# A minibinder on the surface of 5-formyltetrahydrofolate cyclo-ligase

The binder covered a mixed patch of 5-formyltetrahydrofolate cyclo-ligase from Hyphomicrobiales, where helices and loops present aliphatic side chains and two tryptophans among acidic and basic residues. The 63-residue minibinder met this surface with three helices and adjoining loops. All structures here were computed, and effects on binding were inferred from those models rather than measured.

Target sequence: MTNAPSDSAQQQKSGLRNAALARRDALEIDDRLEWDPAITERVLAVLSRHSSPDPEEPRSGVSKDARDGSGASWSILQDAPVGAPQDEGSGRVAVQGPVSAYWPMRSEADPRPVLEVLHASGLSLCLPAIVEKRMIFRRWAPWEPIVPGGFGTLVPEPQQPQVNPAILIVPLAAFDRRGYRIGYGKGYYDRALSELRALSELGPVVSIGIGYSAQEIEAVPDEAHDQRLDWIVTERETIHCT

Starting binder: HKVRQKDVMDKYGDDIYEIAKIEDPHDEAMALARVVSADFGIPLLQADQFVVAGVTKFADAMQ

Folding the sequences together gives this model.
Amino acid sequence: MTNAPSDSAQQQKSGLRNAALARRDALEIDDRLEWDPAITERVLAVLSRHSSPDPEEPRSGVSKDARDGSGASWSILQDAPVGAPQDEGSGRVAVQGPVSAYWPMRSEADPRPVLEVLHASGLSLCLPAIVEKRMIFRRWAPWEPIVPGGFGTLVPEPQQPQVNPAILIVPLAAFDRRGYRIGYGKGYYDRALSELRALSELGPVVSIGIGYSAQEIEAVPDEAHDQRLDWIVTERETIHCT
Amino acid sequence: HKVRQKDVMDKYGDDIYEIAKIEDPHDEAMALARVVSADFGIPLLQADQFVVAGVTKFADAMQ
Repeated sequence: MTNAPSDSAQQQKSGLRNAALARRDALEIDDRLEWDPAITERVLAVLSRHSSPDPEEPRSGVSKDARDGSGASWSILQDAPVGAPQDEGSGRVAVQGPVSAYWPMRSEADPRPVLEVLHASGLSLCLPAIVEKRMIFRRWAPWEPIVPGGFGTLVPEPQQPQVNPAILIVPLAAFDRRGYRIGYGKGYYDRALSELRALSELGPVVSIGIGYSAQEIEAVPDEAHDQRLDWIVTERETIHCT
Repeated sequence: HKVRQKDVMDKYGDDIYEIAKIEDPHDEAMALARVVSADFGIPLLQADQFVVAGVTKFADAMQ
């Protein structure tokens, strides 16, 4: 087969997208709201794994800091319970921001409770906007205005500064266990991830897809330019994809 | 004591139906969500999801 596989892959993705969205839309809101706290807990646990080292790490010259002095990092676990699934040396974990999520649409899993926790701990946040066919990220804090941004999206006001997130929480239509996802068909997150990962001054960029287990499929028809998620979190499990 | 979608729709369904007629209903939905949150004693974001789900259901039925 020598023709461009993107046409066939896009047709397969469209069918799989529609089926997975139908399964998600069929979920009752009462069930989704019961599951969303588990998603929140799992995402926060993943974030704790990508924190700065405890100030008591063996590296010399590092000042101890048990709380954020800025909006760029913070501790998300003040006193981790004994037996927690994550190994948190001091019980405090500093996550460097900014952290992006999305404003949920229709039946999407709602990441905003994660953002409220991160904001309350002093971390800088952002939400995506599509501008000139590119995804950018605008600074935003909980309860600040959001406005229509085209394509049915809600975005921070245009005067908000553009920022580059170190952590992206992304919506899913469908996903597989390898970390490939089907989004809404325009490749914005793949391109944004590629661009952010190319910015060496940011260091590693962590991507976390969230959704419901009903959205899982056996295999996404992946293409060479598709960006894998590092983590996928559902109400049932946390999947480490990379 | 768990609040369910039916509880919200029983009390606010007419308001949600009117919001579903609006082209860009976000501000109206959020305003109602604040009322629902206070009335039922639930987090604002949970109330917002109840309102949005109701708005979506009515908007889909109007198609």

## 1. Asp48Glu/Ala53Asn

In the binder's third helix, Asp48 formed a salt bridge with target Arg112, and Ala53 lay against target Ile29. The double mutant was a far poorer predicted binder and could not be placed reliably. Glutamate keeps the charge, so either its extra length or the larger, polar asparagine may have been responsible.

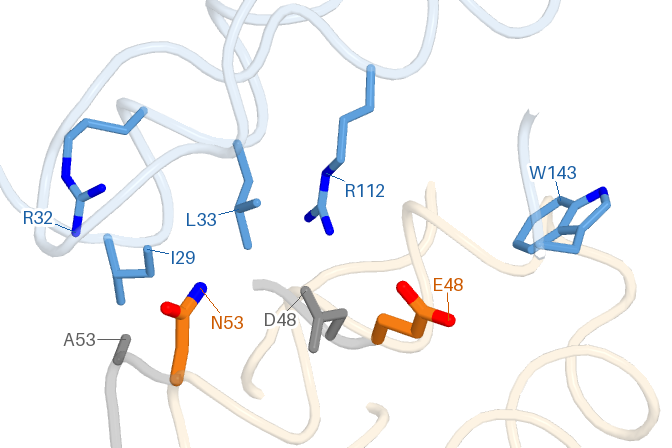
Asp48Glu/Ala53Asn near target Ile29 and Arg112, with old side chains gray, new ones orange and target residues blue. The close-ups each come from a single predicted structure, whose polar contacts are dashed; only those that persist from model to model count as bonds in the text.

## 2. Asp48His

The same aspartate, partner to target Arg112, was replaced alone in the starting design. The calculation strongly disfavored this mutant and gave no trustworthy complex. In this background, the interface may have depended on the charge pair.

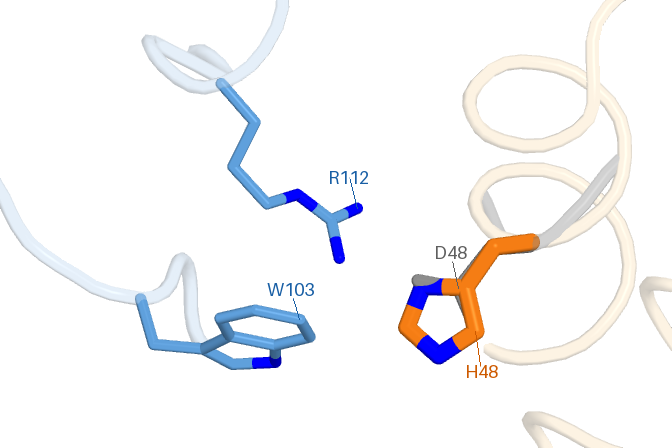
Asp48His, overlaid on the earlier pose, beside target Trp103 and Arg112.

## 3. Gln5Lys

Gln5, in the binder's first helix, rested on target Ile29 and made a backbone hydrogen bond to target Asp30. With lysine, predicted binding was much weaker and the placement uncertain. A backbone bond need not depend on the side chain, so a charge beside the hydrophobic isoleucine seemed the likelier problem.

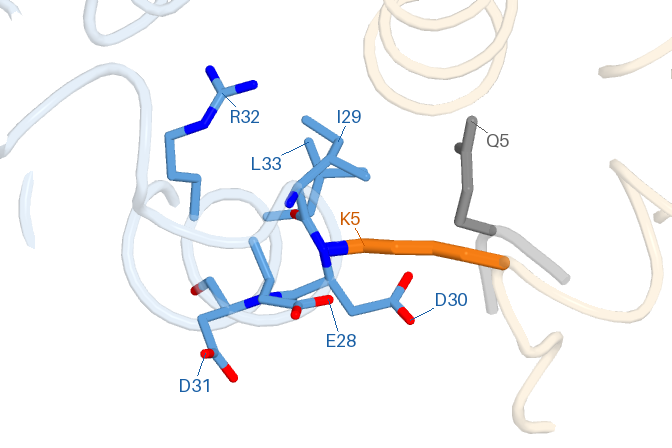
Gln5Lys, overlaid on the earlier pose, near target Ile29 and Asp30.

## 4. Gln49Asp

Binder Gln49, in helix 3, touched target Leu33 and Asp110 and hydrogen-bonded to the latter. Aspartate made a much poorer predicted binder, with no dependable model. It probably put a carboxylate against an acidic residue while shortening the reach toward the leucine.

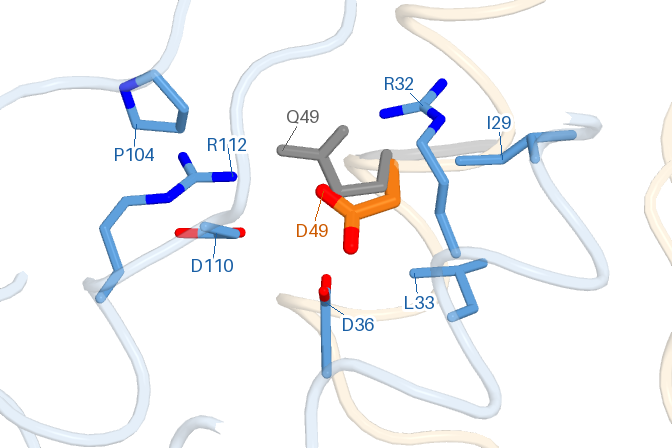
Gln49Asp, overlaid on the earlier pose, with target Leu33, Asp110 and Arg112.

## 5. Lys2Val/His26Tyr/Phe50Gln/Asp60Tyr

Binder Lys2 and Asp60 formed salt bridges with target Glu34 and Arg106, respectively. His26, in helix 2, contacted target Trp103, Ile146 and Leu154, while Phe50 covered target Leu33. The combination was heavily disfavored by the calculation, and its binding mode was unresolved. Two charge partners and a hydrophobic ring had gone at once, so no single cause could be identified.

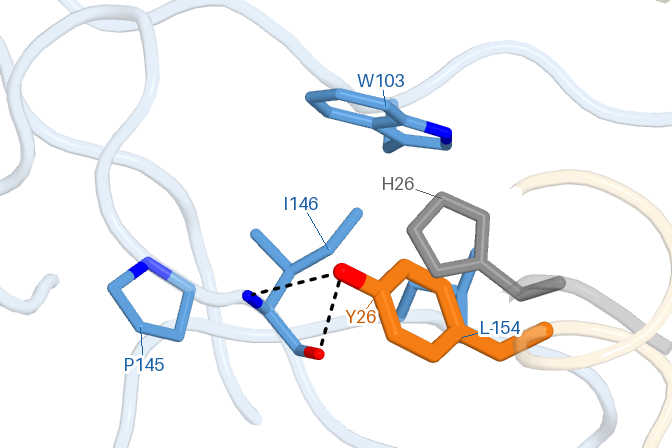
His26Tyr beside target Trp103, Ile146 and Leu154.

## 6. Leu45Ser/Asp48His

Binder Leu45, in helix 3, sat among target Arg112, Pro113, Glu116 and Trp143, close to the Asp48 salt bridge. Predicted binding became far weaker, with no credible placement. Serine would fill little of that site, but Asp48His alone had already done similar damage. The starting sequence remained the best design so far.

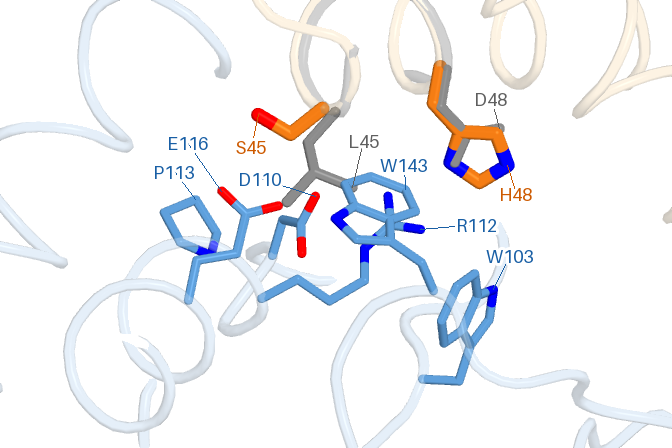
Leu45Ser/Asp48His, overlaid on the earlier pose, among target Arg112, Pro113, Glu116 and Trp143.

## 7. Asp24Pro

Asp24 lay in the binder loop before helix 2, touching target Pro148. The proline mutant was a far better predicted binder and became the best design so far. Pro24 kept that contact, while binder His26 lost target Trp103 and binder Gln46 lost target Leu33, so the contacts did not explain the gain. Proline may have stiffened the loop or offered a more suitable nonpolar neighbor for Pro148.

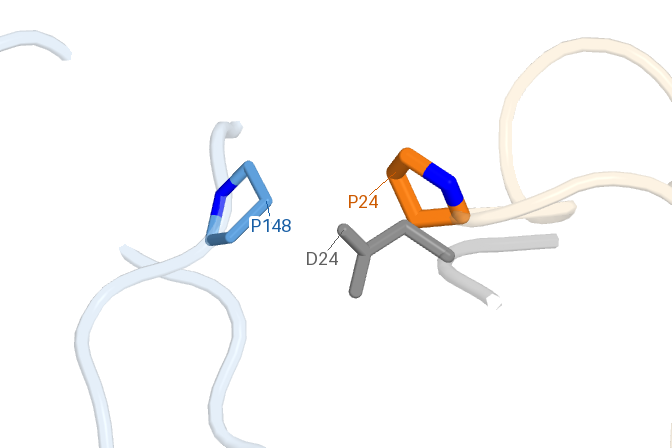
Asp24Pro next to target Pro148.

## 8. Gln5Met/Leu45Tyr

In the Pro24 design, Gln5 still met target Ile29 and Asp30, and Leu45 touched target Arg112, Pro113 and Glu116. The calculation favored the pair, and both substitutions were carried forward. Met5 preserved the glutamine's contacts, while Tyr45 reached Trp143 in place of Glu116. Binder His26, Met30 and Gln46 picked up target Pro148, Trp143 and Leu33, respectively, although Ala53 loosened from Ile29. A nonpolar chain on isoleucine and a ring against tryptophan could each have helped.

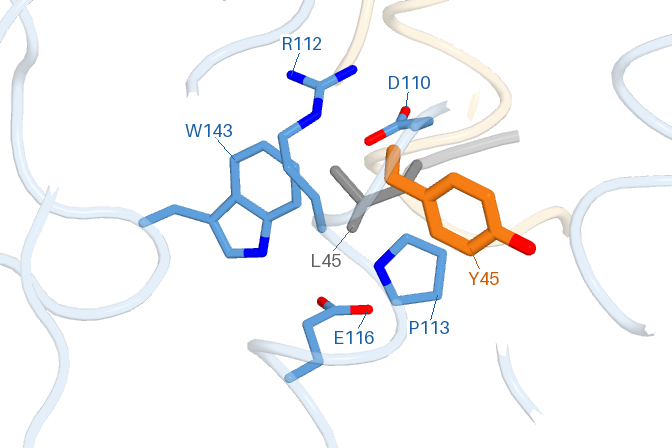
Leu45Tyr with target Arg112, Pro113 and Trp143.

## 9. Arg34Pro/Tyr45Phe/Gln49Glu/Phe50Tyr

Binder Arg34, in helix 2, grazed target Trp143. Tyr45 contacted Arg112, Pro113 and Trp143, Gln49 hydrogen-bonded to Asp110, and Phe50 covered Ile29 and Leu33. This mutant was a poorer predicted binder than the best design so far. Phe45 packed widely and Tyr50 added a hydrogen bond to target Asp30. Glu49 gained a salt bridge with Arg112 but sat close to target Asp36 and Asp110. That repulsion, or a proline within helix 2, may have outweighed the gains.

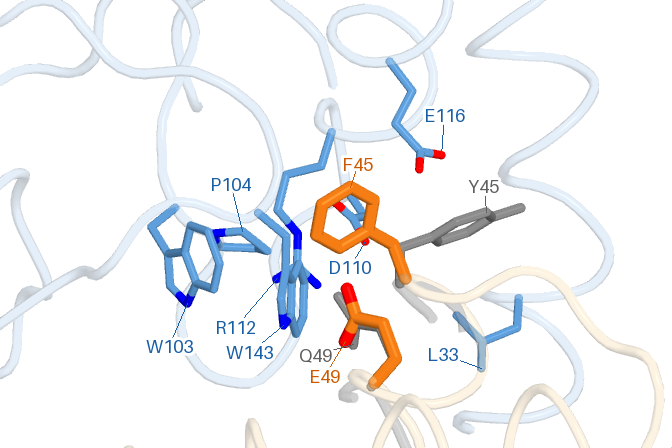
Tyr45Phe/Gln49Glu near target Asp110, Arg112 and Trp143.

## 10. Asp48Glu/Ala53Leu

Binder Asp48 still paired with target Arg112, while Ala53 only brushed target Ile29. Predicted binding was much weaker, and no reliable complex emerged. As in the first mutant, glutamate came with a larger residue at position 53, leaving their effects inseparable.

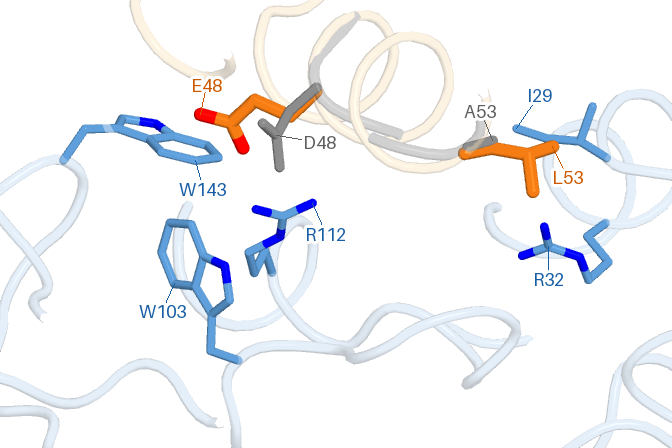
Asp48Glu/Ala53Leu, overlaid on the earlier pose, near target Ile29 and Arg112.

## 11. Phe50Trp

The ring of binder Phe50 lay across target Ile29 and Leu33. Tryptophan was strongly disfavored by the calculation. The binder adopted a different pose in which Trp50 had no consistent contact, suggesting that the indole was too bulky for the original site.

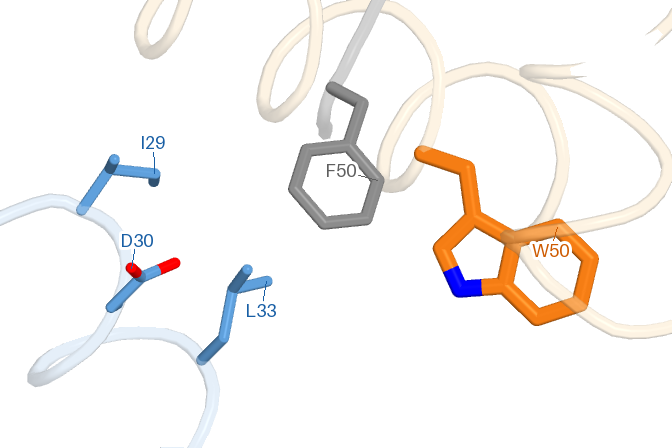
Phe50Trp with target Ile29, Asp30 and Leu33.

## 12. Ala29Met/Arg34Tyr/Gln46Ser/Asp48His

In binder helix 2, Ala29 made no consistent contact and Arg34 skimmed target Trp143. In helix 3, Gln46 touched target Leu33 and Asp48 paired with Arg112. Predicted binding was stronger, and this mutant became the best design so far.

His48 packed against Trp103 and Arg112 and hydrogen-bonded to the arginine, whereas Met29, Tyr34 and Ser46 made little or no contact. Binder His26 left Pro148, regained Trp103 and hydrogen-bonded to the backbone of target Ile146. Tyr45 added Glu116, while Gln49 lost its hydrogen bond to Asp110. Histidine at 48 had fared badly in the starting design, so its effect apparently depended on the surrounding sequence, and none of the four substitutions could be credited alone.

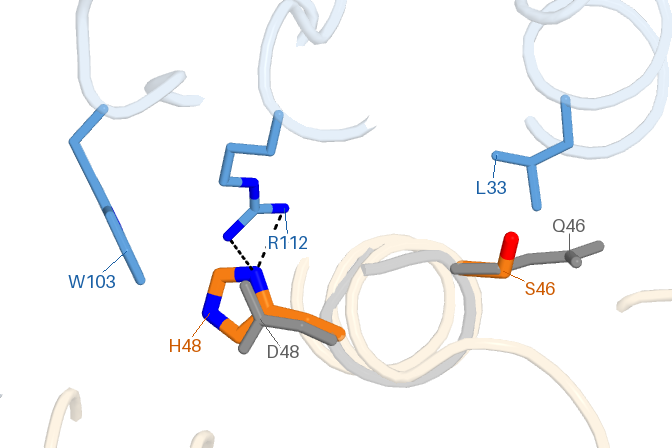
Gln46Ser/Asp48His beside target Leu33, Trp103 and Arg112.

## 13. Met5Arg/Ala53Met

Binder Met5 and Ala53 both rested on target Ile29, with Met5 also making the backbone bond to Asp30. The result was a far poorer predicted binder that could not be positioned with confidence. Arginine recalled the earlier lysine at position 5, and methionine may have crowded position 53.

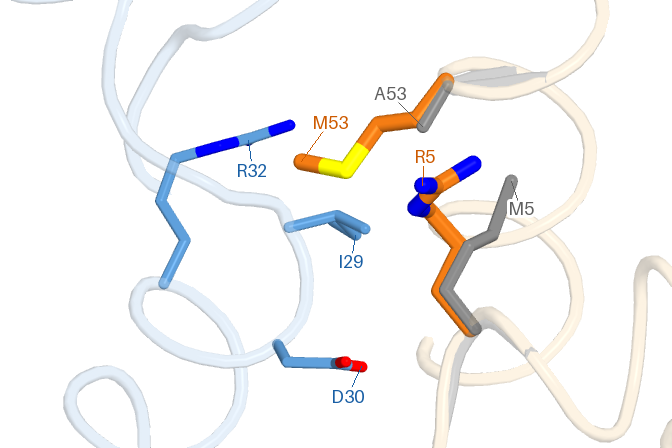
Met5Arg/Ala53Met, overlaid on the earlier pose, around target Ile29 and Asp30.

## 14. Lys2Glu/Leu44Met

Lys2, in the binder's N-terminal loop, paired with target Glu34, and binder Leu44 leaned on target Trp143. The calculation disfavored this mutant. Met44 kept the tryptophan contact and Gln49 recovered its hydrogen bond to Asp110, but Glu2 had no lasting partner. The lost salt bridge was the most plausible cost.

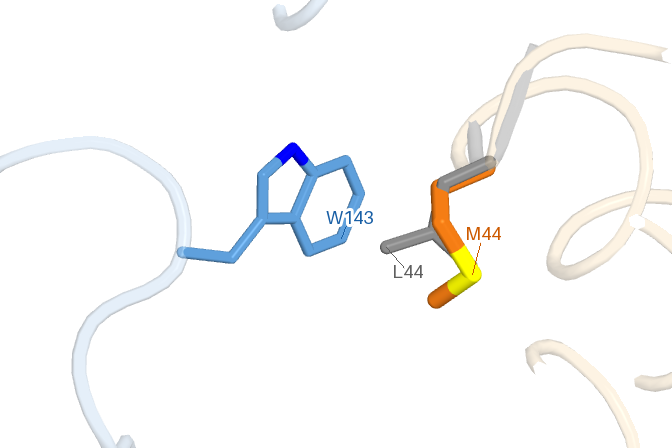
Leu44Met against target Trp143.

## 15. Met5Tyr/Leu44Phe/Tyr45Val/Phe50Arg

Binder Met5 and Phe50 covered target Ile29, with Phe50 extending to Leu33. Leu44 and Tyr45 shared Trp143, and Tyr45 also met Arg112, Pro113 and Glu116. Predicted binding was far weaker, and the models gave no convincing arrangement. Both hydrophobic regions had been altered, so the cause remained open.

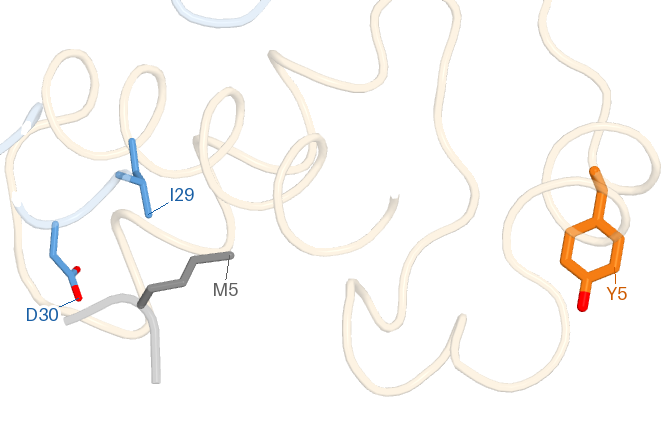
Met5Tyr, overlaid on the earlier pose, beside target Ile29 and Asp30.

## 16. Tyr45Lys

Here only binder Tyr45 changed, in its site among target Arg112, Pro113, Glu116 and Trp143. Lysine gave a much poorer predicted binder with no secure placement. Although it might have paired with Glu116, it removed a broad packing surface and would have brought positive charge near Arg112.

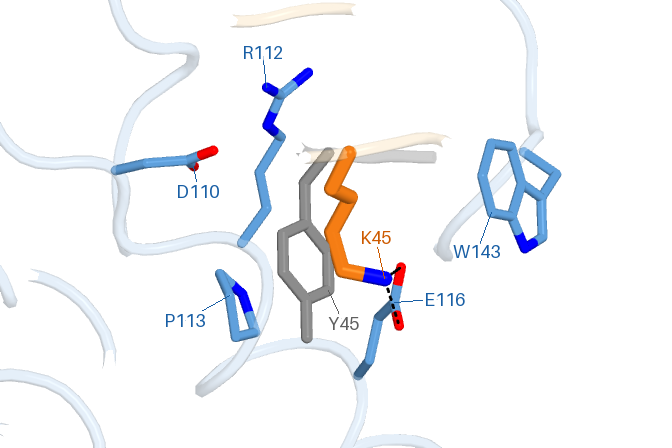
Tyr45Lys, overlaid on the earlier pose, among target Arg112, Pro113, Glu116 and Trp143.

## 17. Met5Ile/Tyr45Val/Ser46Ala/Ala53Ile

Binder Met5 and Ala53 contacted target Ile29, Tyr45 occupied the site by Trp143, and Ser46 lightly touched Leu33. This set was strongly disfavored by the calculation. The binder moved, placing Ile5 on target Pro37 and Ile53 on Pro37 and Pro113. Val45 only grazed target Leu44 and Leu77, and Ala46 had no regular contact. The β-branched side chains may have suited neither the helices nor the original site.

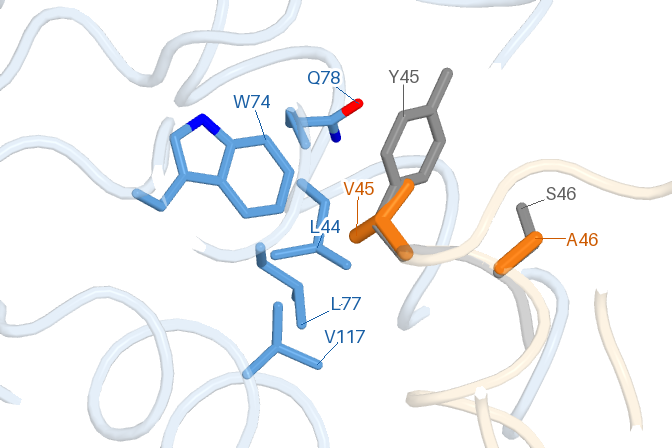
Tyr45Val/Ser46Ala near target Leu44 and Leu77, with the old binder overlaid on the new pose.

## What the predictions favor on this surface

The best design overall was mutant 12, a far better predicted binder than the start, with a confidently modelled interface. It carried Gln5Met/Asp24Pro/Ala29Met/Arg34Tyr/Leu45Tyr/Gln46Ser/Asp48His.

Final binder: HKVRMKDVMDKYGDDIYEIAKIEPPHDEMMALAYVVSADFGIPLYSAHQFVVAGVTKFADAMQ

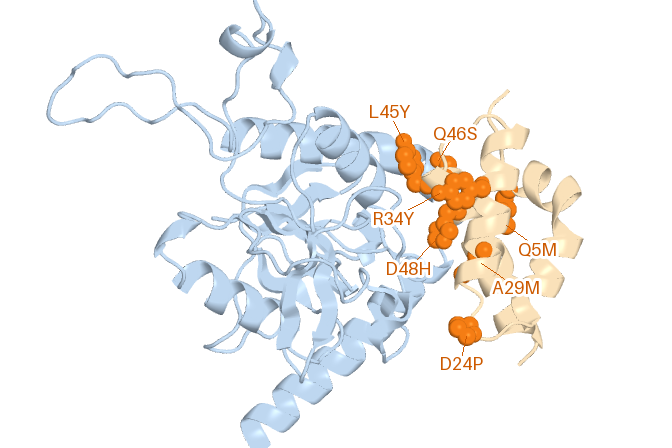
The final complex, with the target pale blue, the binder pale orange and side chains that differ from the start as orange spheres.

The predictions favored covering two hydrophobic regions. Target Ile29 and Leu33 were served by binder Met5, Phe50 and a small Ala53. Target Trp103 and Trp143 were met by His26, Met30, Leu44, Tyr45 and His48, with His48 favored only in the later background. Lys2 and Asp60 supplied charge partners for target Glu34 and Arg106, and neutral Gln49 suited the neighborhood of Asp110. Proline at binder position 24 was the only substitution to strengthen predicted binding when tested alone.

The calculations argued against positive charge at binder positions 5 and 45, an acid at 49 and tryptophan at 50. Larger residues at 53, small ones at 45 and charge reversal at 2 also appeared only in disfavored mutants, though always alongside other substitutions.